# Reading an antibody interface with glutaredoxin

The starting design is an antibody Fv that sits across strands, loops and helices of a glutaredoxin from Betaproteobacteria. All structures and outcomes here come from computation, not measurement.

Target sequence: MTHGTPTSQAATCPAVLTLYGRAWCHLCDDMRAALEPLLAEFGARVDVIDIDADPALEARYNEAVPVLSCDGVELCRYHFDEVRVRAVLSARNNAPASPALP

Starting design: VH: EVQLVQSGAEVKKPGASVKVSCKASGYSITYAYIHWVRQAPGQGLEWIGGIYPVDGETFYRRKFQGRVTMTADTSTSTVYMELSSLRSEDTAVYYCARVTWPTYGFSYWGQGTLVTVSS VL: DVQVTQSPSSLSASVGDRVTITCRSSESILSSNGRTYLSWYLHKPGKAPQLLIYEVSNRLSGVPDRFSGSGSGTDFTLTISSLQPEDFATYYCQQNQRGSSTFGQGTKVEIK

Modelled complex:
């Protein structure tokens, strides 16, 4: 059932994650620190957003930070989920480097 | 974008008190750390203290302990700094400033409020 | 209270010069999370201070790359690699902790 070459050619672009948090939030600082090694490993970057600088974000997240998302989809909140984040980053980075799956 | 708008200049006599306001128009300050910094003529920047409005937690530089009170009104997004028992050496421009994450620097500053203490 | 001392208190320089300002804290300012919240500001008369460098060495977005910060423990440095006309100002280092902040006394950079 395999036909043609894979059509995705954008998988080599670095992934961009979004991390929402606030100042003097230990969990927020912990999540940022936990994320840094994976960003380096996968050549990804993160947009770090202080929710208290945007009224809509403050209202949306309020006390429920940190939140890490990718492409608008929440990956984890409060505590870093390395397994899920690694899976998302691997899928984005490995698409064109992976021979056809059986 | 955060804007901090301070109350206008004040002239006070020694022994009086002054209360300076700092409003974050259109933004909640519940989880913001608002700090106060002053600069007397010919002097450097001097941190006075700060307030975390969500629980009313305040921190004052030891020099000001007992003379300064910081309060917040989260319904109007305004913080206040009151300095009592004023002396001529309290003449300064007083700034409010807001810490941002993840820099932990003072990224947003009010325009400053000149307080003059003279006989 | 943590004390923060800058050196020199003033200096005279020409456009194009390399300028180095040092900042020393009276004790280590390493936070329990392993980060050091040491910032540098530019301040001109009649304006609010402007953040340049945060967490020792990170330039704020829009800050020219001629500005760099370094240091660890109690000793920190701001370097301006090639001084420009707009860089004549007073510079402050600042340590920041939850519940405490200290500015250095300032370094005035004047045109020679």
């Amino acid at each position: 059932m395999t036909h043609g070459t894979p059509t995705s050619q954008a998988a080599t672009c670095p992934a961009v994650l979004t991390l929402y948090g606030r100042a003097w939030c230990h969990l927020c600082d912990d999540m940022r620190a936990a994320l840094e090694p994976l960003l380096a490993e996968f050549g990804a970057r993160v947009d770090v957003i202080d929710i208290d600088a945007d009224p809509a974000l403050e209202a949306r997240y309020n006390e429920a930070v940190p939140v890490l998302s990718c492409d608008g989809v929440e990956l984890c909140r409060y505590h870093f989920d390395e397994v899920r984040v690694r899976a998302v980053l691997s899928a984005r980075n490995n698409a064109p480097a992976s021979p056809a799956l059986p | 974008e955060v804007q901090l708008v301070q109350s206008g200049a004040e002239v006070k006599k020694p022994g009086a008190s002054v209360k300076v306001s700092c409003k974050a128009s259109g933004y909640s300050i519940t989880y913001a750390y608002i700090h106060w910094v002053r600069q007397a003529p010919g002097q450097g920047l001097e941190w006075i203290g700060g307030i975390y409005p969500v629980d009313g937690e305040t921190f004052y530089r030891r020099k000001f302990q007992g003379r300064v009170t910081m309060t917040a009104d989260t319904s109007t997004s305004t913080v206040y700094m009151e300095l009592s028992s004023l002396r001529s050496e309290d003449t300064a421009v007083y700034y409010c400033a807001r810490v941002t994450w993840p820099t932990y620097g003072f990224s947003y500053w009010g325009q400053g409020t000149l307080v003059t203490v003279s006989s | 209270d943590v004390q923060v001392t800058q050196s020199p208190s003033s200096l005279s320089a020409s456009v194009g010069d390399r300028v180095t300002i040092t900042c020393r804290s009276s004790e280590s300012i390493l936070s329990s999370n392993g980060r050091t919240y040491l910032s540098w500001y530019l301040h001109k008369p009649g304006k609010a201070p402007q953040l340049l460098i945060y967490e020792v060495s990170n330039r704020l977005s829009g800050v020219p790359d001629r500005f760099s910060g370094s240091g660890s423990g109690t000793d920190f440095t701001l370097t301006i690699s090639s001084l420009q006309p707009e860089d004549f100002a007073t510079y402050y280092c600042q340590q920041n902790q939850r519940g405490s902040s200290t500015f250095g006394q300032g370094t005035k950079v004047e045109i020679k």

Binder residues carry HC (heavy chain) or LC (light chain), and residues without a prefix belong to the target. Numbering runs sequentially along each chain instead of following an antibody scheme.

In CDR-H3, HC Trp101 lies against Leu19, Gly21, Cys28, Val48 and their neighbours. HC Tyr33, HC Tyr104, LC Tyr37 and LC Arg98 gather around Trp24, while LC Glu55 pairs with Arg32. Each mutant is built from, and compared with, the best design so far, called the template.

## Mutant 1

HC Ser28 grazes Glu58, LC Asn96 grazes Trp24, and LC Arg35 pairs with Glu36 while sitting near the like-charged Arg32. HC S28T + LC R35Y + LC N96L: good idea or bad idea for binding?

Good idea: predicted affinity rises, and this becomes the template. HC Thr28 hydrogen-bonds to Glu58, LC Leu96 rests on Trp24, and LC Tyr35 lies against Arg32 and Ala33, bonding to the latter's backbone. Less repulsion and more nonpolar contact may both help, though no single swap can take the credit.

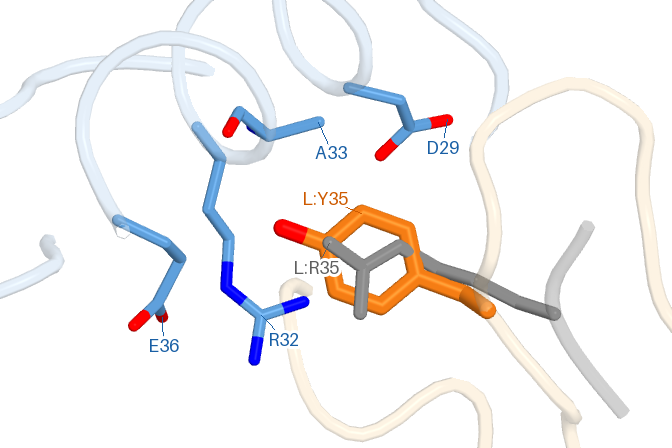
LC R35Y, with the old side chain gray, the new one orange, and target residues Asp29, Arg32, Ala33 and Glu36 blue. The close-ups each come from a single predicted structure, whose polar contacts are dashed; the description keeps to bonds found in a majority of the models.

## Mutant 2

LC Ser31 has no steady partner, LC Tyr35 meets Arg32 and Ala33, and LC Leu96 meets Trp24. Does LC S31H + LC Y35R + LC L96S leave affinity intact?

No, predicted affinity drops sharply, and no reliable pose emerges. Restoring the positive charge near Arg32 and removing the leucine plausibly undo the earlier gains.

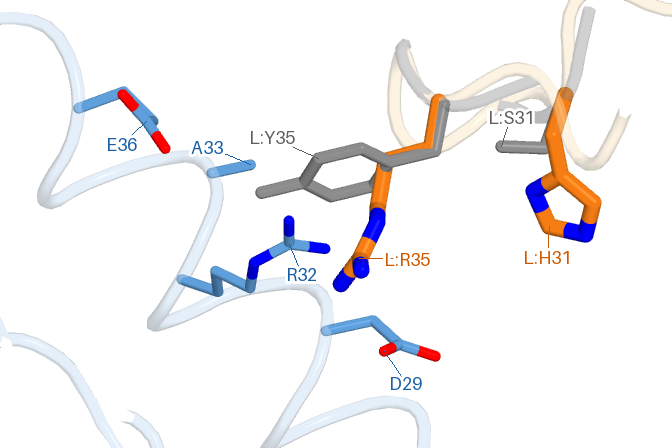
LC Y35R + LC S31H, overlaid on the template's pose, with Asp29, Arg32, Ala33 and Glu36.

## Mutant 3

LC Tyr37, in CDR-L1, rests on Trp24. Is binding preserved, improved or reduced following LC Y37W?

Improved, in the prediction, and the swap is carried forward. LC Trp37 still meets Trp24, while HC Arg98 gains contact with Asp52 and LC Asn33 with Asp29. The broader indole ring probably covers the target's tryptophan better.

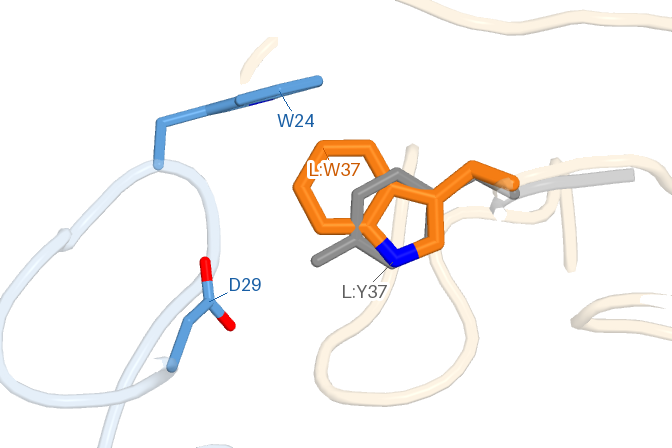
LC Y37W beside Trp24 and Asp29.

## Mutant 4

HC Arg98 forms a salt bridge with Asp50, HC Trp101 covers the patch around Leu19 and Val48, and LC Tyr35 hydrogen-bonds to Ala33 and Glu36. Is HC R98L + HC W101A + LC Y35F a good idea or a bad one?

A bad one: predicted binding falls steeply, and the binder cannot be placed with confidence. A charge, a large ring and a hydroxyl vanish together, so their costs cannot be separated.

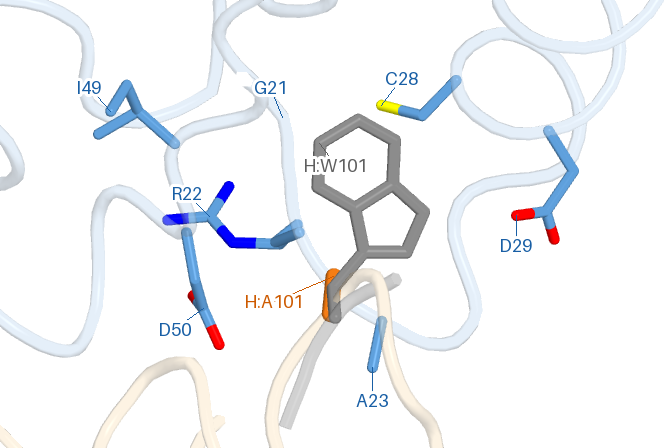
HC W101A, overlaid on the template's pose, with Gly21, Cys28, Asp29 and Asp50.

## Mutant 5

HC Tyr31 lies against Arg22 and hydrogen-bonds to Glu63, while LC Gln97 only brushes Trp24. Does affinity survive HC Y31E + LC Q97V?

No, computed affinity is far lower, with no dependable pose. Glutamate may suffer both from lacking a ring and from facing the acidic Glu58 and Glu63, though the valine could also contribute.

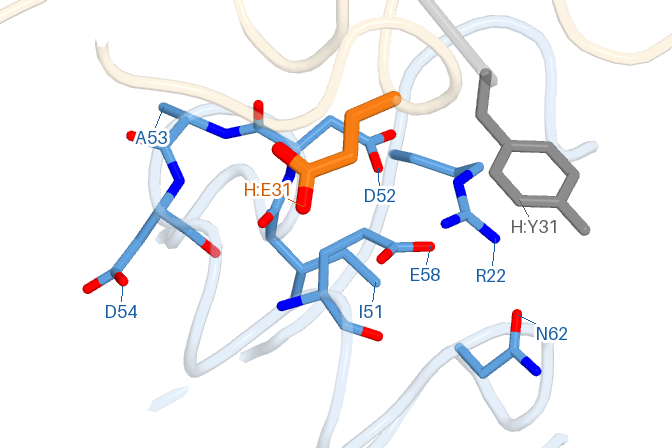
HC Y31E, overlaid on the template's pose, with Arg22, Asp52, Glu58 and Asn62.

## Mutant 6

HC Thr100 skims Asp50, and its neighbour HC Trp101 spans Leu19, Cys28 and Val48. Is binding preserved, improved or reduced after HC T100S + HC W101L?

Greatly reduced, as modelled. HC Ser100 still skims Asp50. HC Leu101 keeps the backbone bond to Asp50 but no longer reaches Leu19, Cys28 or Asp29. LC Trp37 also loses Trp24, and LC Glu55 its bridge to Arg32. Leucine seems unable to fill the space a flat ring occupies.

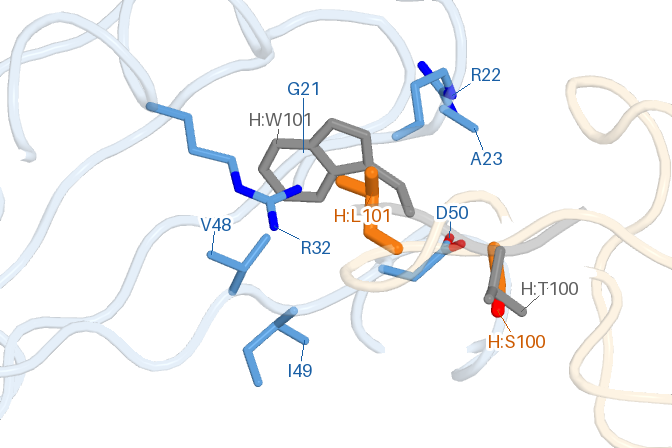
HC W101L + HC T100S with Gly21, Arg22, Val48 and Asp50.

## Mutant 7

LC Tyr35 lies along the helix at Arg32 and Ala33 and hydrogen-bonds to Glu36. LC Y35D: good idea or bad idea?

Bad idea; predicted binding drops. LC Asp35 makes a salt bridge with Arg32, but that apparently does not repay the tyrosine's packing and hydrogen bonds.

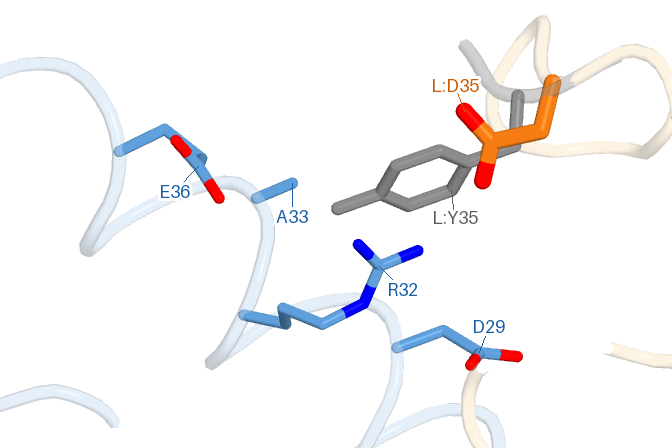
LC Y35D beside Asp29, Arg32, Ala33 and Glu36.

## Mutant 8

HC Tyr31 touches Arg22 and Glu63, LC Tyr35 bonds to Ala33 and Glu36, and LC Glu55 pairs with Arg32. Does HC Y31E + LC Y35F + LC E55H leave affinity intact?

No, expected affinity plunges, and the pose is uncertain. Removing the groups behind several hydrogen bonds and a salt bridge is a likely cause.

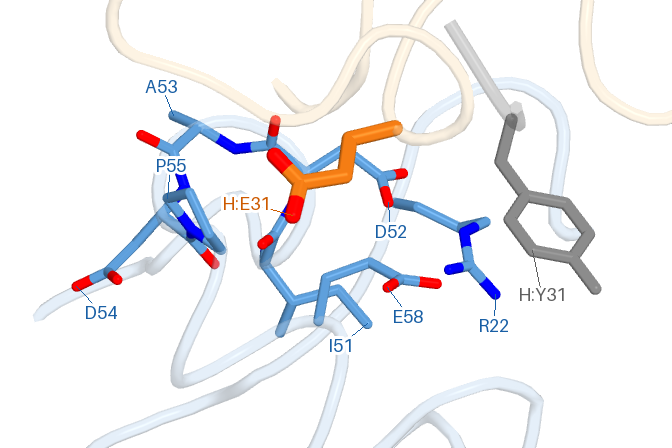
HC Y31E, overlaid on the template's pose, with Arg22, Asp52, Pro55 and Glu58.

## Mutant 9

HC Trp101 presses on the strand residues Leu19, Gly21 and Val48 and hydrogen-bonds to Asp29. Is binding preserved, improved or reduced following HC W101M?

Heavily reduced, by prediction, with no trustworthy pose. Methionine is hydrophobic but slim and flexible, so this lone swap suggests that the patch needs shape as well as nonpolar character.

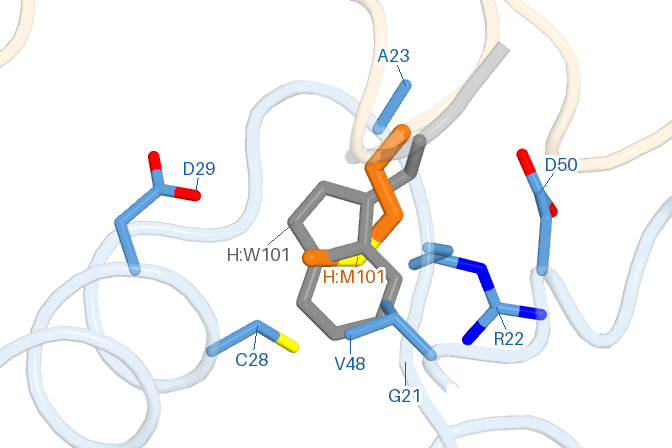
HC W101M with Gly21, Cys28, Asp29 and Val48.

## Mutant 10

HC Gly26 brushes Ala53 and Pro55, HC Trp101 covers the strand patch, and HC Pro102 meets Arg32 and Val48. Is HC G26F + HC W101D + HC P102H good or bad for binding?

Bad: predicted binding is much weaker, and no pose is convincing. Burying aspartate against nonpolar residues is probably costly, and losing proline may loosen CDR-H3.

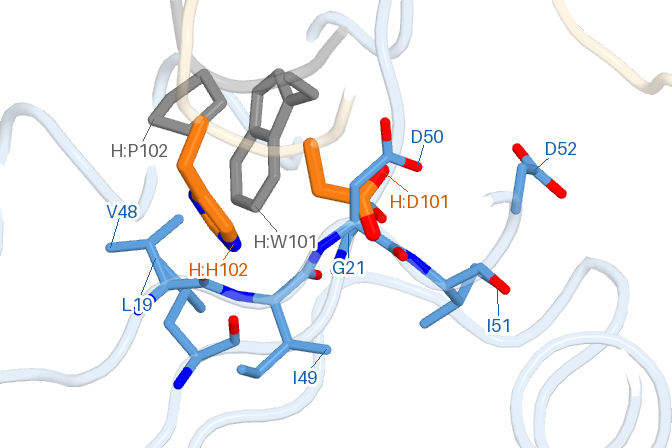
HC W101D + HC P102H, overlaid on the template's pose, with Leu19, Gly21, Val48 and Asp50.

## Mutant 11

HC Trp101 covers the strand patch, HC Tyr104 lies against Ala23 and Trp24, and both hydrogen-bond to Asp29. Does HC W101F + HC Y104N leave affinity unchanged?

No, predicted affinity actually increases, making this the template. HC Phe101 keeps Leu19, Cys28, Val48 and the backbone bond to Asp50. HC Asn104 hydrogen-bonds to Trp24 and Asp29. LC Tyr35 now bonds to the backbone of Asp29 and Asp30, although HC Tyr31 loses Glu63.

An aromatic ring appears sufficient at HC position 101, even without the indole's hydrogen bond. The smaller pair may let the binder settle closer, but neither swap is tested alone.

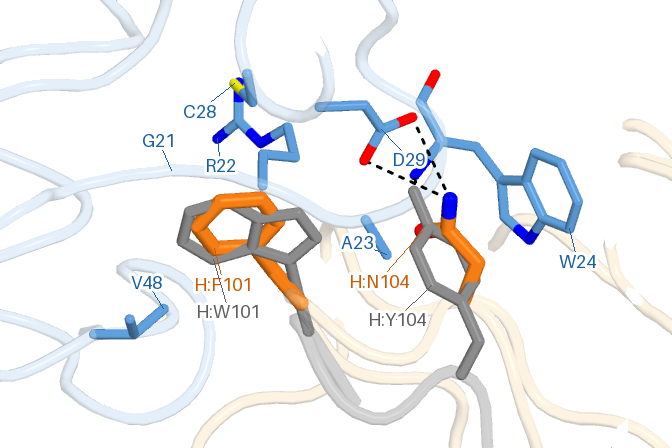
HC W101F + HC Y104N with Gly21, Trp24, Cys28, Asp29 and Val48.

## Mutant 12

HC Pro102 sits against Arg32 and Val48, and the framework residue LC Tyr54 grazes Arg32. Is binding preserved, improved or reduced following HC P102L + LC Y54H?

Sharply reduced, in the prediction. HC Leu102 trades that packing for a backbone bond to Arg32, and LC His54 has no steady partner. Despite new contacts elsewhere, HC Asn104 loses its hold on Trp24, suggesting that proline keeps the loop in shape.

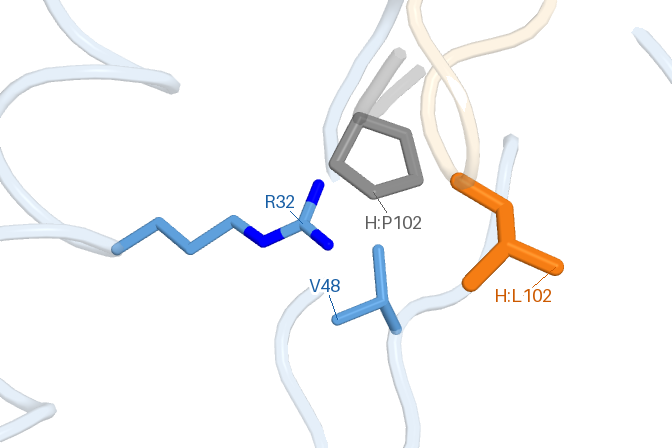
HC P102L beside Arg32 and Val48.

## Mutant 13

HC Tyr52 brushes Arg22, while LC Tyr35 hydrogen-bonds to Asp29 and Asp30. HC Y52D + LC Y35K: good idea or bad idea?

Bad idea; computed binding falls a long way, leaving no reliable pose. Both new charges look complementary to nearby target residues, but charge alone seems a poor substitute for these rings.

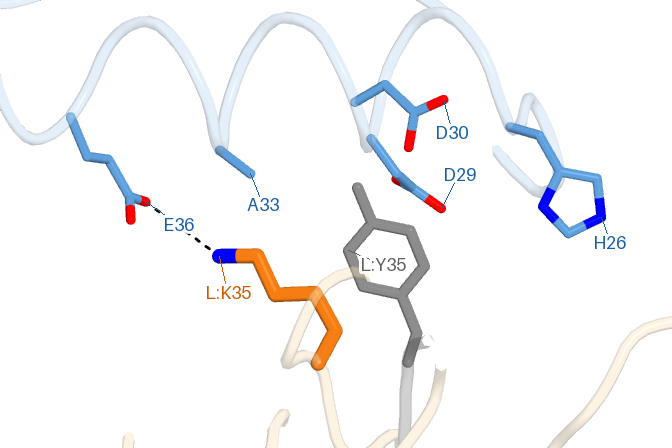
LC Y35K with His26, Asp29, Asp30, Ala33 and Glu36.

## Mutant 14

HC Tyr31 rests on Arg22 and Glu58, and LC Tyr54 skims Arg32. Does affinity hold after HC Y31F + LC Y54L?

No, predicted affinity drops steeply. HC Phe31 keeps only Glu58, LC Leu54 makes no lasting contact, and LC Tyr35 loses its bonds to Asp29 and Asp30. Either tyrosine may help position the binder more than its own contacts suggest.

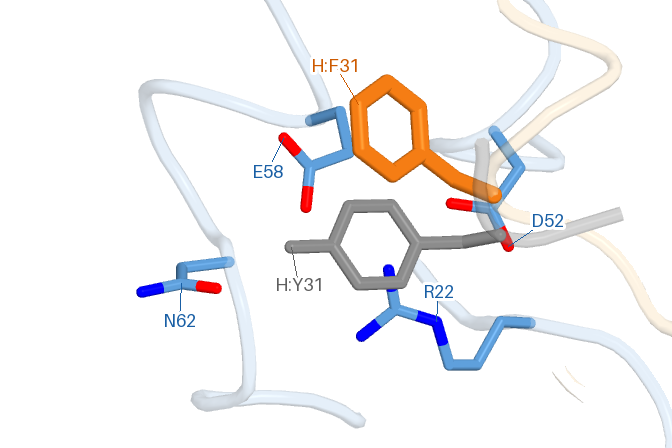
HC Y31F beside Arg22, Asp52, Glu58 and Asn62.

## Mutant 15

HC Asn104 bonds to Trp24 and Asp29, LC Asn33 touches His26, and LC Gln97 grazes Trp24. Is binding preserved, improved or reduced by HC N104F + LC N33H + LC Q97L?

Greatly reduced, as computed, with the pose unresolved. Both tyrosine and asparagine at HC position 104 can donate a side-chain hydrogen bond to Asp29. Phenylalanine cannot, which may explain part of the loss.

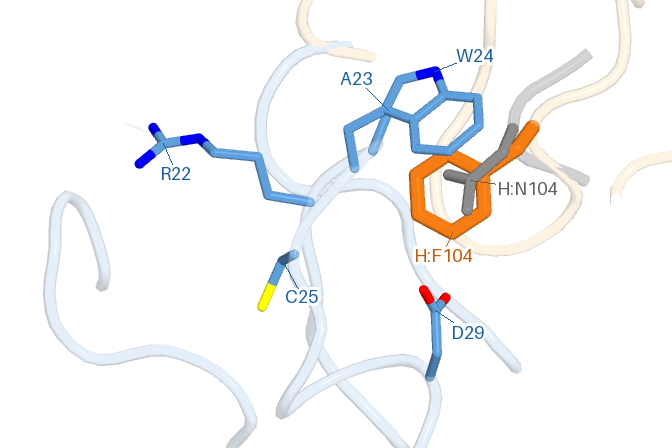
HC N104F, overlaid on the template's pose, with Ala23, Trp24 and Asp29.

## Mutant 16

HC Tyr31 meets Arg22 and Glu58, and HC Tyr52 lightly touches Arg22. Is HC Y31F + HC Y52F a good idea or a bad one?

A bad one: modelled binding is far weaker. HC Phe31 only brushes Asp52 and Glu58, HC Phe52 has no steady contact, and LC Arg98 loses its packing with Trp24. Only two hydroxyls are removed, so at least one seems to matter, though the contacts do not show why.

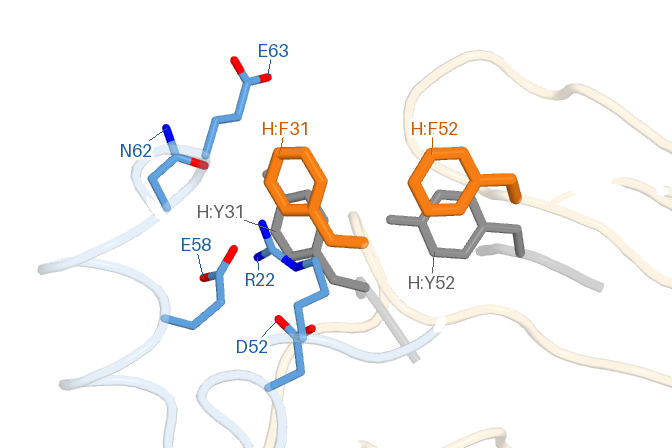
HC Y31F + HC Y52F with Arg22, Asp52, Glu58 and Glu63.

## Mutant 17

HC Tyr52 and LC Tyr54 graze Arg22 and Arg32 respectively, while LC Arg98 lies against Trp24. Does HC Y52H + LC Y54D + LC R98L leave affinity intact?

No, predicted affinity is much lower, and the binder shifts. HC His52 settles on Arg22, but LC Asp54 finds no steady partner, LC Leu98 only skims His26, and HC Phe101 loses Leu19. Removing the arginine beside Trp24 may contribute to the shift.

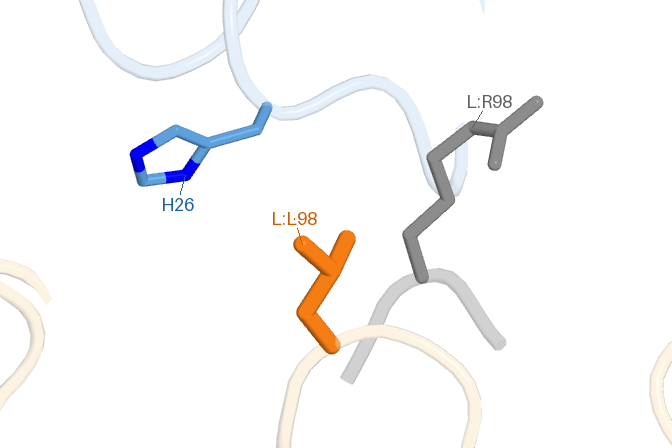
LC R98L near His26, with the template overlaid on the mutant's pose.

## Mutant 18

LC Arg98, in CDR-L3, flanks Trp24. Is binding preserved, improved or reduced following LC R98H?

Reduced, in the prediction. LC His98 hardly reaches Trp24. Arginine's length and flat, positive tip probably suit the indole better, perhaps through a cation–π interaction.

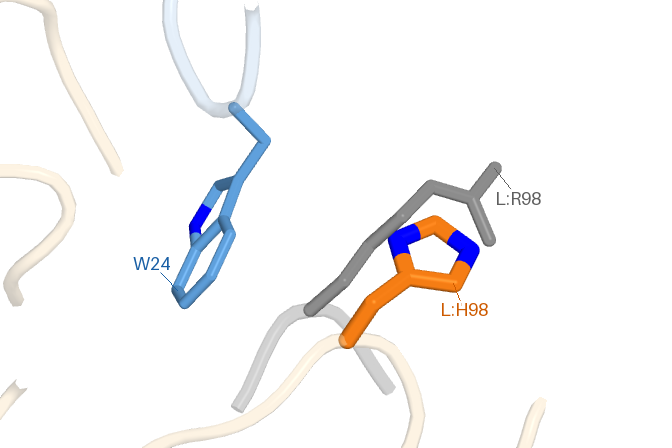
LC R98H beside Trp24.

## What this target wants

The best design is mutant 11, which carries HC S28T + HC W101F + HC Y104N + LC R35Y + LC Y37W + LC N96L. It is predicted to bind far better than the start, and its interface is modelled with confidence.

Final design: VH: EVQLVQSGAEVKKPGASVKVSCKASGYTITYAYIHWVRQAPGQGLEWIGGIYPVDGETFYRRKFQGRVTMTADTSTSTVYMELSSLRSEDTAVYYCARVTFPTNGFSYWGQGTLVTVSS VL: DVQVTQSPSSLSASVGDRVTITCRSSESILSSNGYTWLSWYLHKPGKAPQLLIYEVSNRLSGVPDRFSGSGSGTDFTLTISSLQPEDFATYYCQQLQRGSSTFGQGTKVEIK

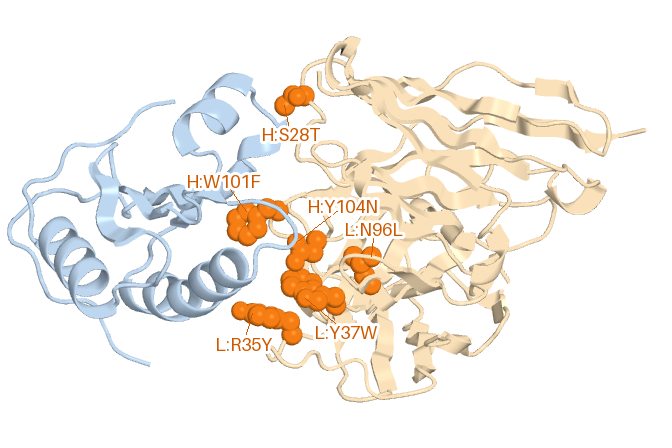
The whole final complex, with the target pale blue, the binder pale orange, and side chains that differ from the start as orange spheres.

The predictions favor an aromatic ring at HC position 101, laid over Leu19, Gly21, Cys28 and Val48. Tryptophan and phenylalanine both serve, whereas methionine alone, and alanine, leucine or aspartate alongside other swaps, fare far worse. Nearby, combined swaps point to keeping HC Pro102 and a hydrogen-bond donor for Asp29 at HC position 104.

Around Trp24, they favor broad or long side chains. Single swaps support LC Trp37 and LC Arg98, while HC Tyr33 and LC Leu96 complete the enclosure. Against the helix bearing Asp29 and Arg32, they favor LC Tyr35, which both packs and hydrogen-bonds.

Predicted binding suffers in every mutant that trades an interface ring for a charge, even when a salt bridge forms. It also suffers whenever HC Tyr31, HC Tyr52 or LC Tyr54 is replaced. None of these is changed alone, but keeping all three is the safer reading.